Side-chain changes in a minibinder against a Lentibacillus DUF5082 protein

The target was a DUF5082 domain-containing protein from Lentibacillus.

Target sequence: MDAGTLSSIASVQGSISSLSLQLGAKREEMERLNQASSELLDCQGDFHAKKPLCLKPELTVTTWYGELADNFDTLREDELYGSYVEISDEQLDEAISKLEAKIQEVKQEIQSLEASIAAQRAMLASLYAQGKGAK

Starting binder sequence: MEEEIEKAFKKLLKVLEEKFLKEAEKMAKEYSENFDKEMKKAYKELFEFAEEMEKKIRKIFEEVFEE

Here is the predicted structure of the unmutated complex.
């Protein structure tokens, strides 16, 4: 096997090693992103389960009624329920959506790294075959 | 994004504490003792839930978007 072929093998082996380290780091990032997405969805579910408390107790003629009760009910609906739903429906949805977009981005990077490694391994196999045929 | 959800939590906690839990005593003569107890129980539960969720969500963001 000539010096040119040995140099090419060493170069390809170095590239595989570098790409493999990058792939490992991206797979770890993907794992963290998937876990965070699952946990945020669980949090959103917990918010939906607690939502009825924003409107309790019920205002009825047997509990509380009148102008002050109407003002309280308006405040409860506009500010308490409104600010609660802002978290559960708007902010958590946006966070989960951004996280899912990041997951897709990292997934594409992983696929690109896997393809690059596969191509380098095919080149390495070709270089070894070339060295054997030269003898 | 962490700043916007943190702002939303501060808004919710402020509304619960200042407009409902603290002001309930001023309006106590307008409704029954039983209604007052139920109201304070519900909104104290929401307050504690919101505090717990803010901490949990902050930790999630730190693990994913950690500098």
């Amino acid at each position: 096997m000539d010096a040119g072929t040995l140099s090419s093998i060493a170069s390809v082996q170095g590239s595989i090693s570098s790409l493999s380290l990058q792939l490992g780091a991206k797979r770890e990032e993907m794992e963290r992103l998937n876990q965070a997405s699952s946990e945020l969805l669980d949090c959103q579910g917990d918010f939906h389960a607690k939502k009825p408390l924003c409107l309790k107790p019920e205002l009825t003629v047997t509990t509380w009624y009148g102008e002050l009760a109407d003002n309280f009910d308006t405040l409860r609906e506009d500010e308490l329920y409104g600010s609660y739903v802002e978290i559960s429906d708007e902010q958590l949805d946006e966070a989960i959506s951004k996280l899912e977009a990041k997951i897709q981005e990292v997934k594409q990077e992983i696929q690109s790294l896997e393809a690059s490694i596969a191509a380098q391994r095919a080149m390495l196999a070709s270089l070894y075959a070339q060295g054997k045929g030269a003898k | 994004m962490e700043e916007e959800i943190e702002k939303a939590f501060k808004k919710l906690l402020k509304v619960l504490e200042e407009k409902f839990l603290k002001e309930a005593e001023k309006m106590a003569k307008e409704y029954s003792e039983n209604f007052d107890k139920e109201m304070k129980k519900a909104y104290k539960e929401l307050f504690e839930f919101a505090e717990e969720m803010e901490k949990k969500i902050r930790k999630i963001f730190e693990e994913v978007f950690e500098e």

All structures and binding effects described here were predicted by computation, and none is an experimental result.

1. The change S32→G removed a side chain in the binder's first helix that only grazed target T63. The variant was predicted to bind about as well as the starting sequence, which remained the working design. Glycine made no lasting contact, and the serine had probably contributed little.

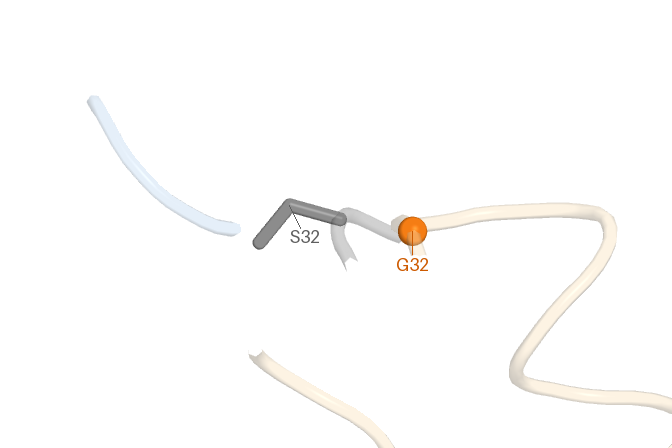
S32→G, with no target residue near enough to draw; in the close-ups, old side chains are gray, new ones orange and target residues blue. In every panel, a dashed line is a polar contact in that particular model; only those that persist from model to model count as bonds in the text.

2. F20→I and Y43→D replaced an aromatic residue in each helix. F20 had rested against target F72, L75, R76 and L80, while Y43 had touched target K56, F72 and L80 and hydrogen-bonded to R76 and the K56 backbone. The pair was computed to be unfavorable and was dropped. Isoleucine reached only L75 and L80, and aspartate made no stable contact. Stripping both rings from this largely hydrophobic patch probably left it poorly covered.

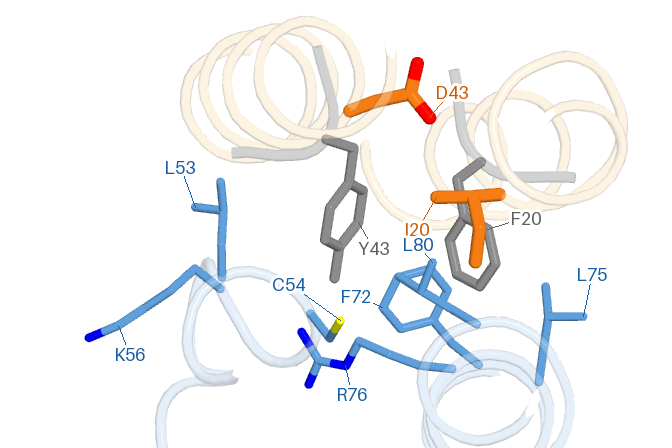
F20→I and Y43→D, with target residues including K56, F72, L75, R76 and L80.

3. Y43→N altered the same tyrosine alone, exchanging the ring that lay against target K56, F72 and L80 for a small amide. Binding was predicted to be weaker, and tyrosine stayed. Asparagine merely brushed L80 and made neither of the old hydrogen bonds. A polar group was evidently insufficient without the bulk and reach to fill the site.

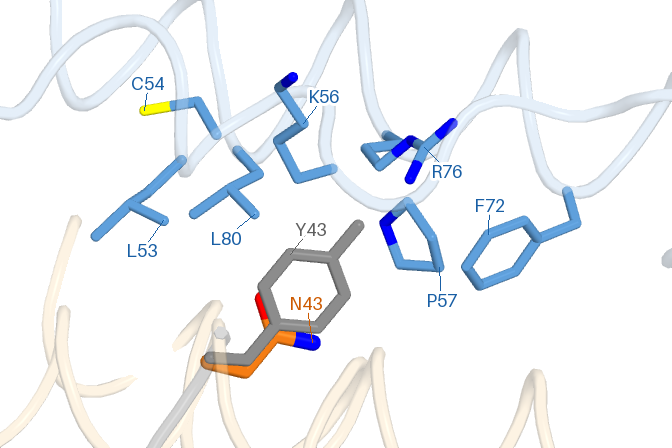
Y43→N, with target residues including K56, F72, R76 and L80.

4. In the first helix, V15→Y enlarged a residue that sat against target E79 and L80. This change was computed to be unfavorable and was not kept. Tyrosine touched E79 and S83 but missed L80, and binder K19 lost its packing against target L75 and E79. The ring may have displaced this neighbor one helical turn away.

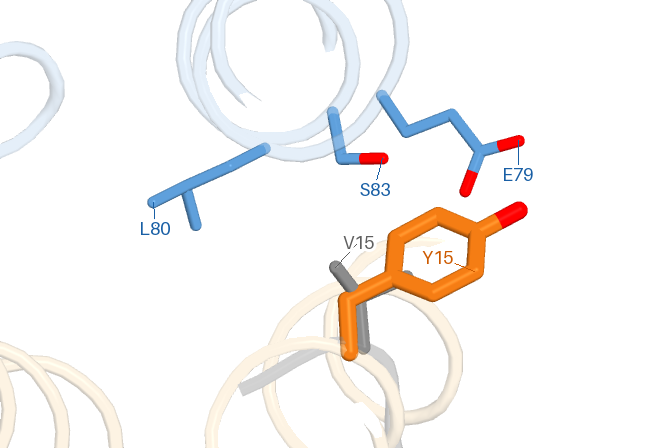
V15→Y beside target E79, L80 and S83.

5. F49→Y added a hydroxyl to a second-helix ring that contacted target D46, F47, K50 and Y84. The variant was predicted to bind more weakly and was set aside. Tyrosine hydrogen-bonded to the D46 side chain and the backbone of D46 and F47, but it lost Y84, and the salt bridge from binder E45 to target K50 disappeared. A hydroxyl must shed water to enter an interface, and its new bonds apparently did not repay that cost and the lost contacts.

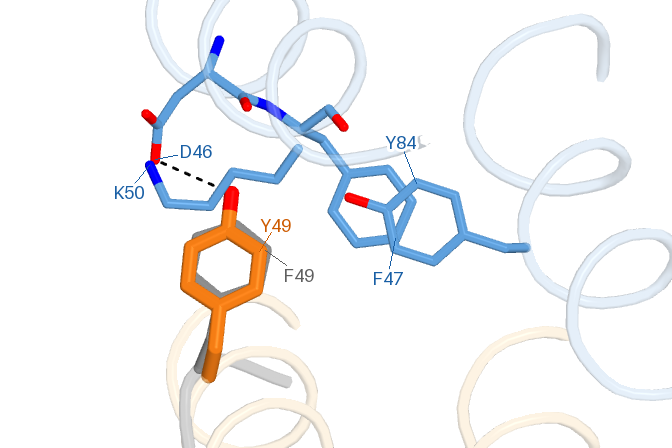
F49→Y among target D46, F47, K50 and Y84.

6. F20→M was combined with F35→R. F20 had covered target F72, L75, R76 and L80, and F35, in the loop between the binder's helices, had lain against target P57, L59, T63 and W64. Together they were computed to be unfavorable, so neither was retained. The binder settled in a different position, with methionine against target F47, Y84 and I87 and arginine touching only W64. With so much rearranged, the cost could not be assigned to either change.

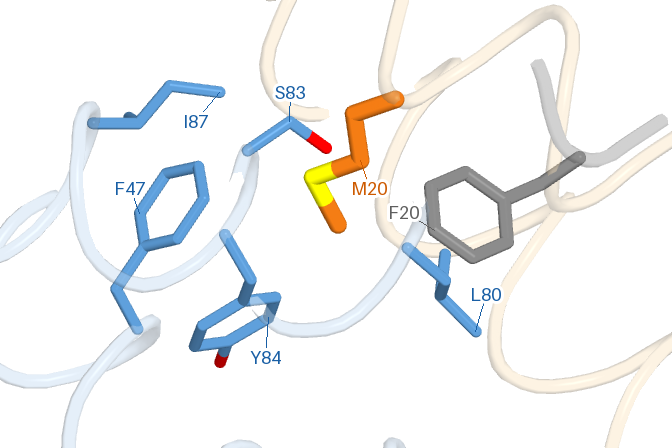
F20→M, with the old binder laid onto the new pose, near target F47, L80, S83, Y84 and I87.

7. The next variant carried K19→R and M39→I. K19 had touched target L75 and formed a salt bridge with E79, while M39, in the second helix, had contacted target P57 and F72. Weaker binding was predicted, and the working design stood. Arginine preserved the salt bridge but lost L75, and isoleucine kept P57 but lost F72. Both changes conserved the general chemistry, so the loss may have come from side-chain shape.

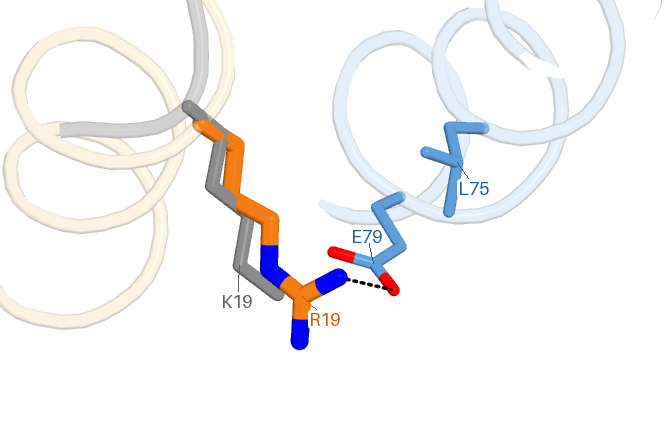
K19→R beside target L75 and E79.

8. A8→L enlarged a first-helix residue facing target E86 and I87, and L46→I moved the branch point of a second-helix residue touching target L53, C54 and Y84. The combination was computed to be unfavorable and was discarded. Both positions kept their partners, and L8 also reached target Q91, so the contacts offered little explanation. Isoleucine's lower preference for helices was one possible factor.

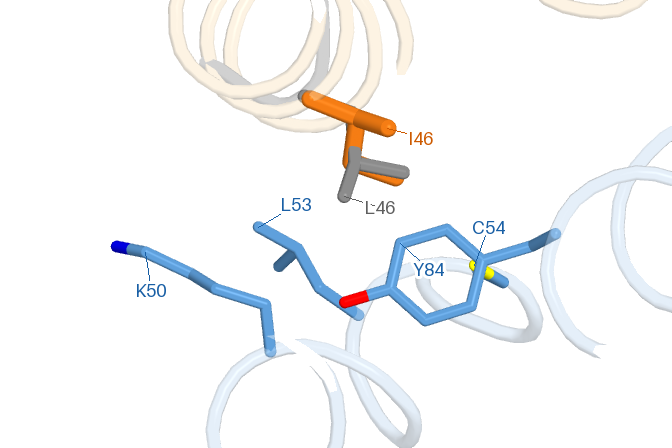
L46→I among target K50, L53, C54 and Y84.

9. M1→L and I57→W were made together. The binder's N-terminal methionine had touched target E94, A95 and K98, and I57, in the second helix, had met target L40 and C43. This variant was predicted to bind far more weakly and was not pursued. Leucine kept the methionine's partners and tryptophan added target L92, but binder I60 and V64 both lost target A36. The large indole may have propped the end of the helix away from the target, although it was not tested alone.

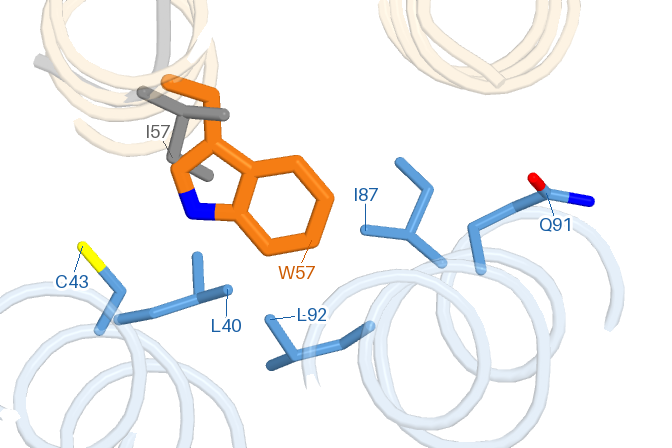
I57→W among target L40, C43, I87, Q91 and L92.

10. V15→Y, at the valine facing target E79 and L80, was now paired with E30→V. E30, late in the first helix, had touched target W64 and L68 and made a backbone hydrogen bond with W64. The pair was computed to be unfavorable, and both original residues stayed. Tyrosine touched only E79, binder K19 again lost its packing, and V30 had no persistent partner. Since the tyrosine had been unfavorable alone, the valine's share was uncertain.

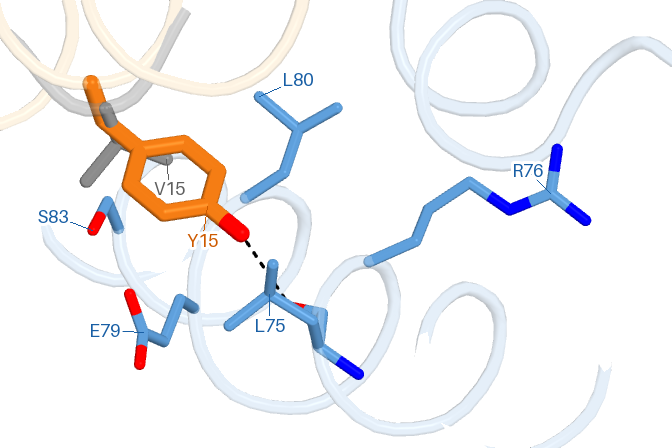
V15→Y near target L75, R76, E79, L80 and S83.

11. L12→Y replaced a first-helix leucine lying against target S83, Y84 and I87, while F35→D put a charge in place of the loop ring that touched target P57, L59, T63 and W64. The prediction was for weaker binding, and the variant was dropped. The binder moved again, bringing tyrosine against target F47, I87, Q91 and L92 and leaving aspartate without a partner. Either the larger ring or the new charge could have been responsible.

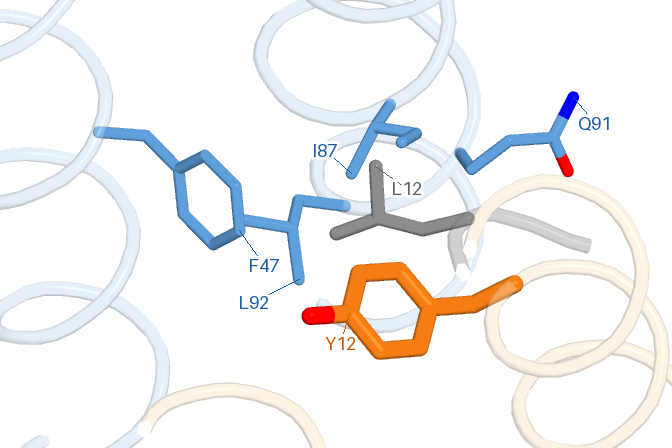
L12→Y, with the old binder laid onto the new pose, near target F47, I87, Q91 and L92.

12. E4→S and S32→Q altered opposite ends of the first helix, where the original residues had only skimmed target Q91 and T63, respectively. The pair was computed to be strongly unfavorable and was not adopted. Serine gained a hydrogen bond to Q91, and glutamine made no regular contact. These small differences did not explain so large an effect.

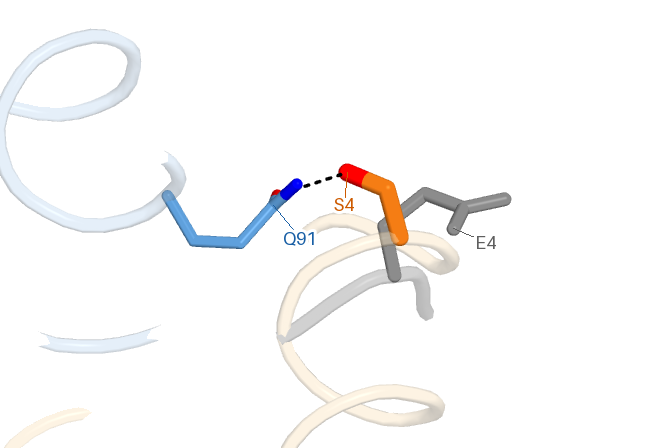
E4→S beside target Q91.

13. F35→Q, made alone, substituted a neutral amide for the loop ring against target P57, L59, T63 and W64. The variant was predicted to bind more tightly and became the working design. Glutamine itself found no lasting partner, but the binder repositioned. Binder M1 reached target A101 and K102, while binder I5, A8 and F9 left target Q91, I87 and F47, respectively. Binder E2 also came near the like-charged target E29. Every replacement of F35 had been accompanied by such movement, suggesting that the ring held the original arrangement in place. The gain probably came from the new fit as a whole, which in variants 6 and 11 may have been offset by a charged replacement or by the accompanying change.

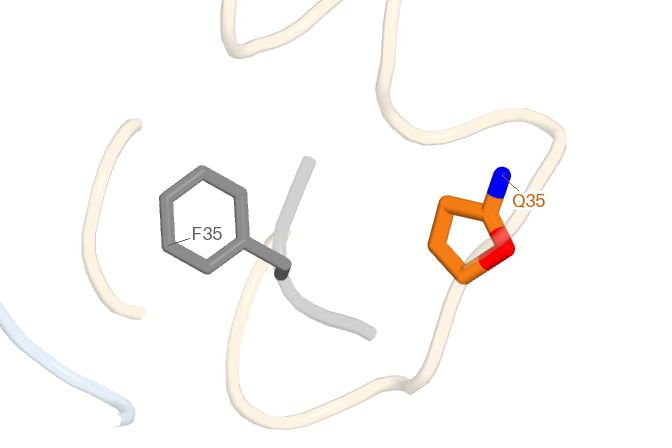
F35→Q, with the old binder laid onto the new pose and no target residue near enough to draw.

14. In this new working design, E66→K reversed a charge near the binder's C-terminus, where glutamate had formed a salt bridge with target R32. The change was computed to be roughly neutral and was not carried forward. The salt bridge gave way to a backbone hydrogen bond with R32. An ion pair at a chain end, probably exposed to water, seemed to be worth little.

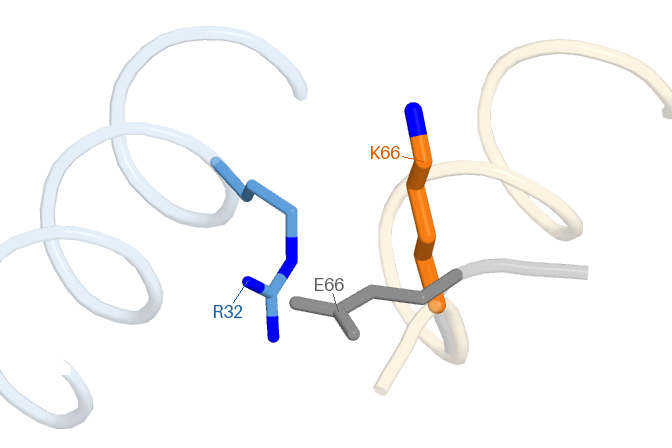
E66→K beside target R32.

15. M27→Y replaced a first-helix methionine that now lay against target F72, R76 and L80. Binding was predicted to weaken, so methionine remained. Tyrosine kept F72 and R76 and hydrogen-bonded to the R76 backbone, but it lost L80, and binder N34 and M39 both lost target W64. The rigid ring probably fitted less well than a flexible chain and disturbed the packing around the binder's loop.

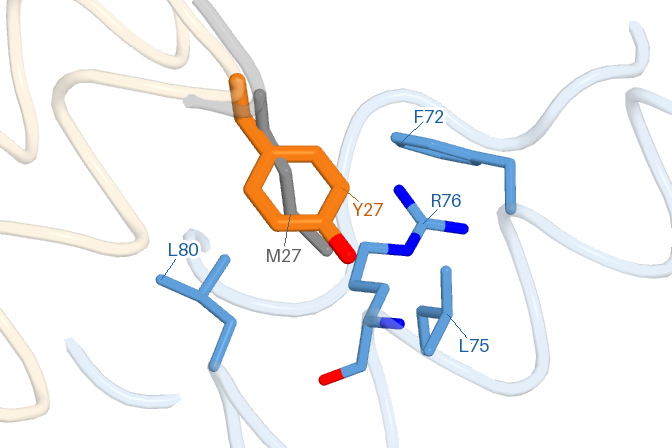
M27→Y among target F72, L75, R76 and L80.

16. L12→M changed a leucine that, after the repositioning, touched target Q91 and L92. Predicted binding was essentially unchanged, and leucine was retained. Methionine kept both partners and added target I87, while binder K11 lost target Q91. The site appeared to accept either of these similarly sized hydrophobic residues.

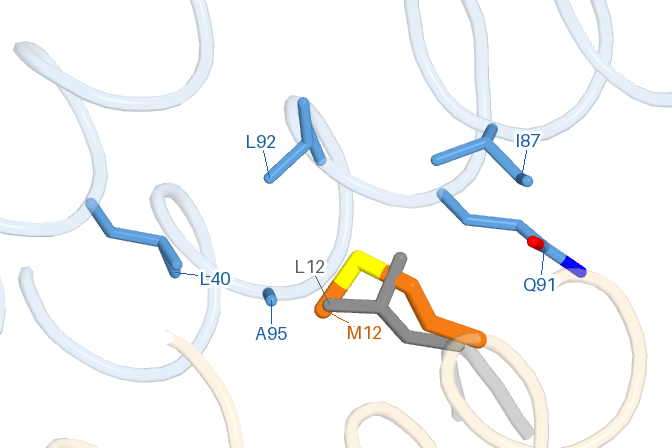
L12→M among target L40, I87, Q91, L92 and A95.

17. I5→T and F49→Q put a polar residue in each helix. I5 had nestled against target K98, L99 and K102, and F49 still contacted target D46, F47, K50 and Y84. The pair was computed to be highly unfavorable and was rejected. Threonine retained only K98, with a hydrogen bond to its backbone, and glutamine retained only K50. Binder M1 and F9 also lost target K102 and L99, respectively. Reduced hydrophobic burial was the likely cause, though its division between the sites was unknown.

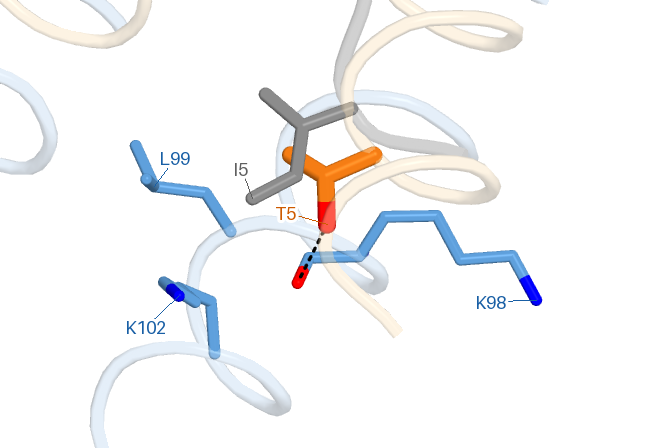
I5→T beside target K98, L99 and K102.

18. N34→K lengthened and charged a residue at the end of the first helix that had touched target W64. The variant was predicted to bind more weakly and was not kept. Lysine made no sustained contact, and binder E23 lost target L80. The compact, neutral asparagine may have sat more easily beside the tryptophan.

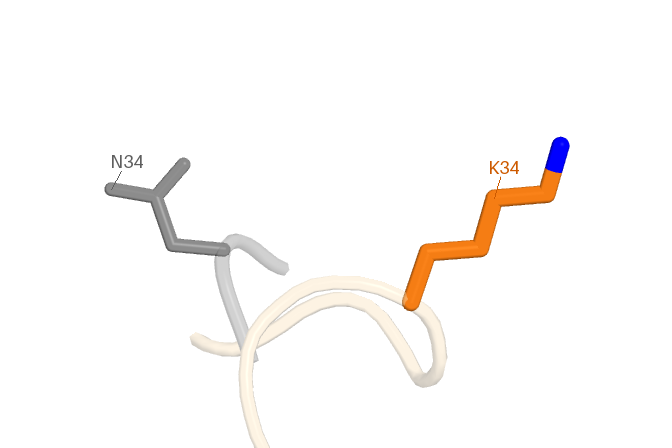
N34→K, with the old binder laid onto the new pose and no target residue near enough to draw.

19. M39→L and Y43→W altered successive turns of the second helix. M39 had contacted target P57, L59, W64 and F72, while Y43 had touched target F72 and L80 and hydrogen-bonded to R76. The combination was computed to be favorable and became the working design. Leucine kept its predecessor's partners except L59, including the F72 contact that isoleucine had lost in the earlier arrangement. Tryptophan kept F72 and L80 without the hydrogen bond. No new partners accounted for the gain, but a broader ring may have covered the patch better, consistent with the results for aspartate and asparagine. Neither change could be credited alone.

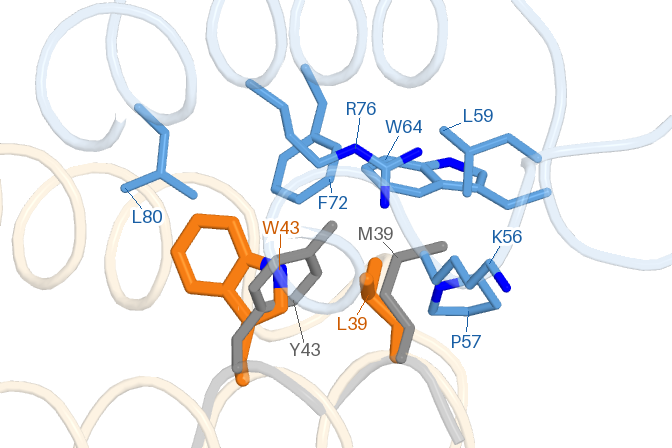
M39→L and Y43→W, with target residues including P57, L59, W64, F72, R76 and L80.

The best design overall carried F35→Q, M39→L and Y43→W. It was predicted to bind more tightly than the starting binder, and its interface was modelled with confidence.

Final binder sequence: MEEEIEKAFKKLLKVLEEKFLKEAEKMAKEYSENQDKELKKAWKELFEFAEEMEKKIRKIFEEVFEE

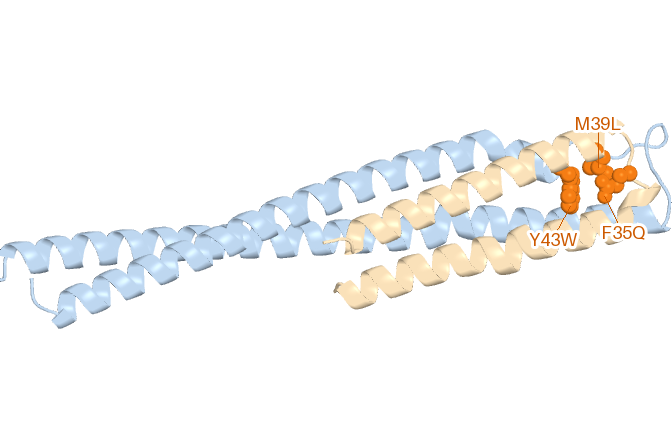
The final complex, with the target in pale blue, the binder in pale orange and side chains that differ from the start as orange spheres.

The predictions favored a binder that laid hydrophobic side chains along the target's helices. Near target P57, W64, F72 and L80, the preferred combination was a large aromatic at binder position 43, leucine at 39, flexible methionine at 27 and asparagine at 34. In the middle of the interface, phenylalanine at binder 49 met target F47 and Y84, flanked by binder F20 and L46. Farther along, leucine or methionine served at binder 12 against target Q91 and L92, and isoleucine at 5 lay against target L99. At loop position 35, glutamine was favored over phenylalanine, apparently because it allowed a different overall fit.

The predictions argued against small polar residues at binder 43, lysine at 34, and tyrosine at 27 or 49. Tyrosine at 15 and, less certainly, tryptophan at 57 were also disfavored, though both were tested only in the original arrangement. Added hydrogen bonds did not make up for lost hydrophobic packing, and the salt bridge at the binder's C-terminus appeared dispensable.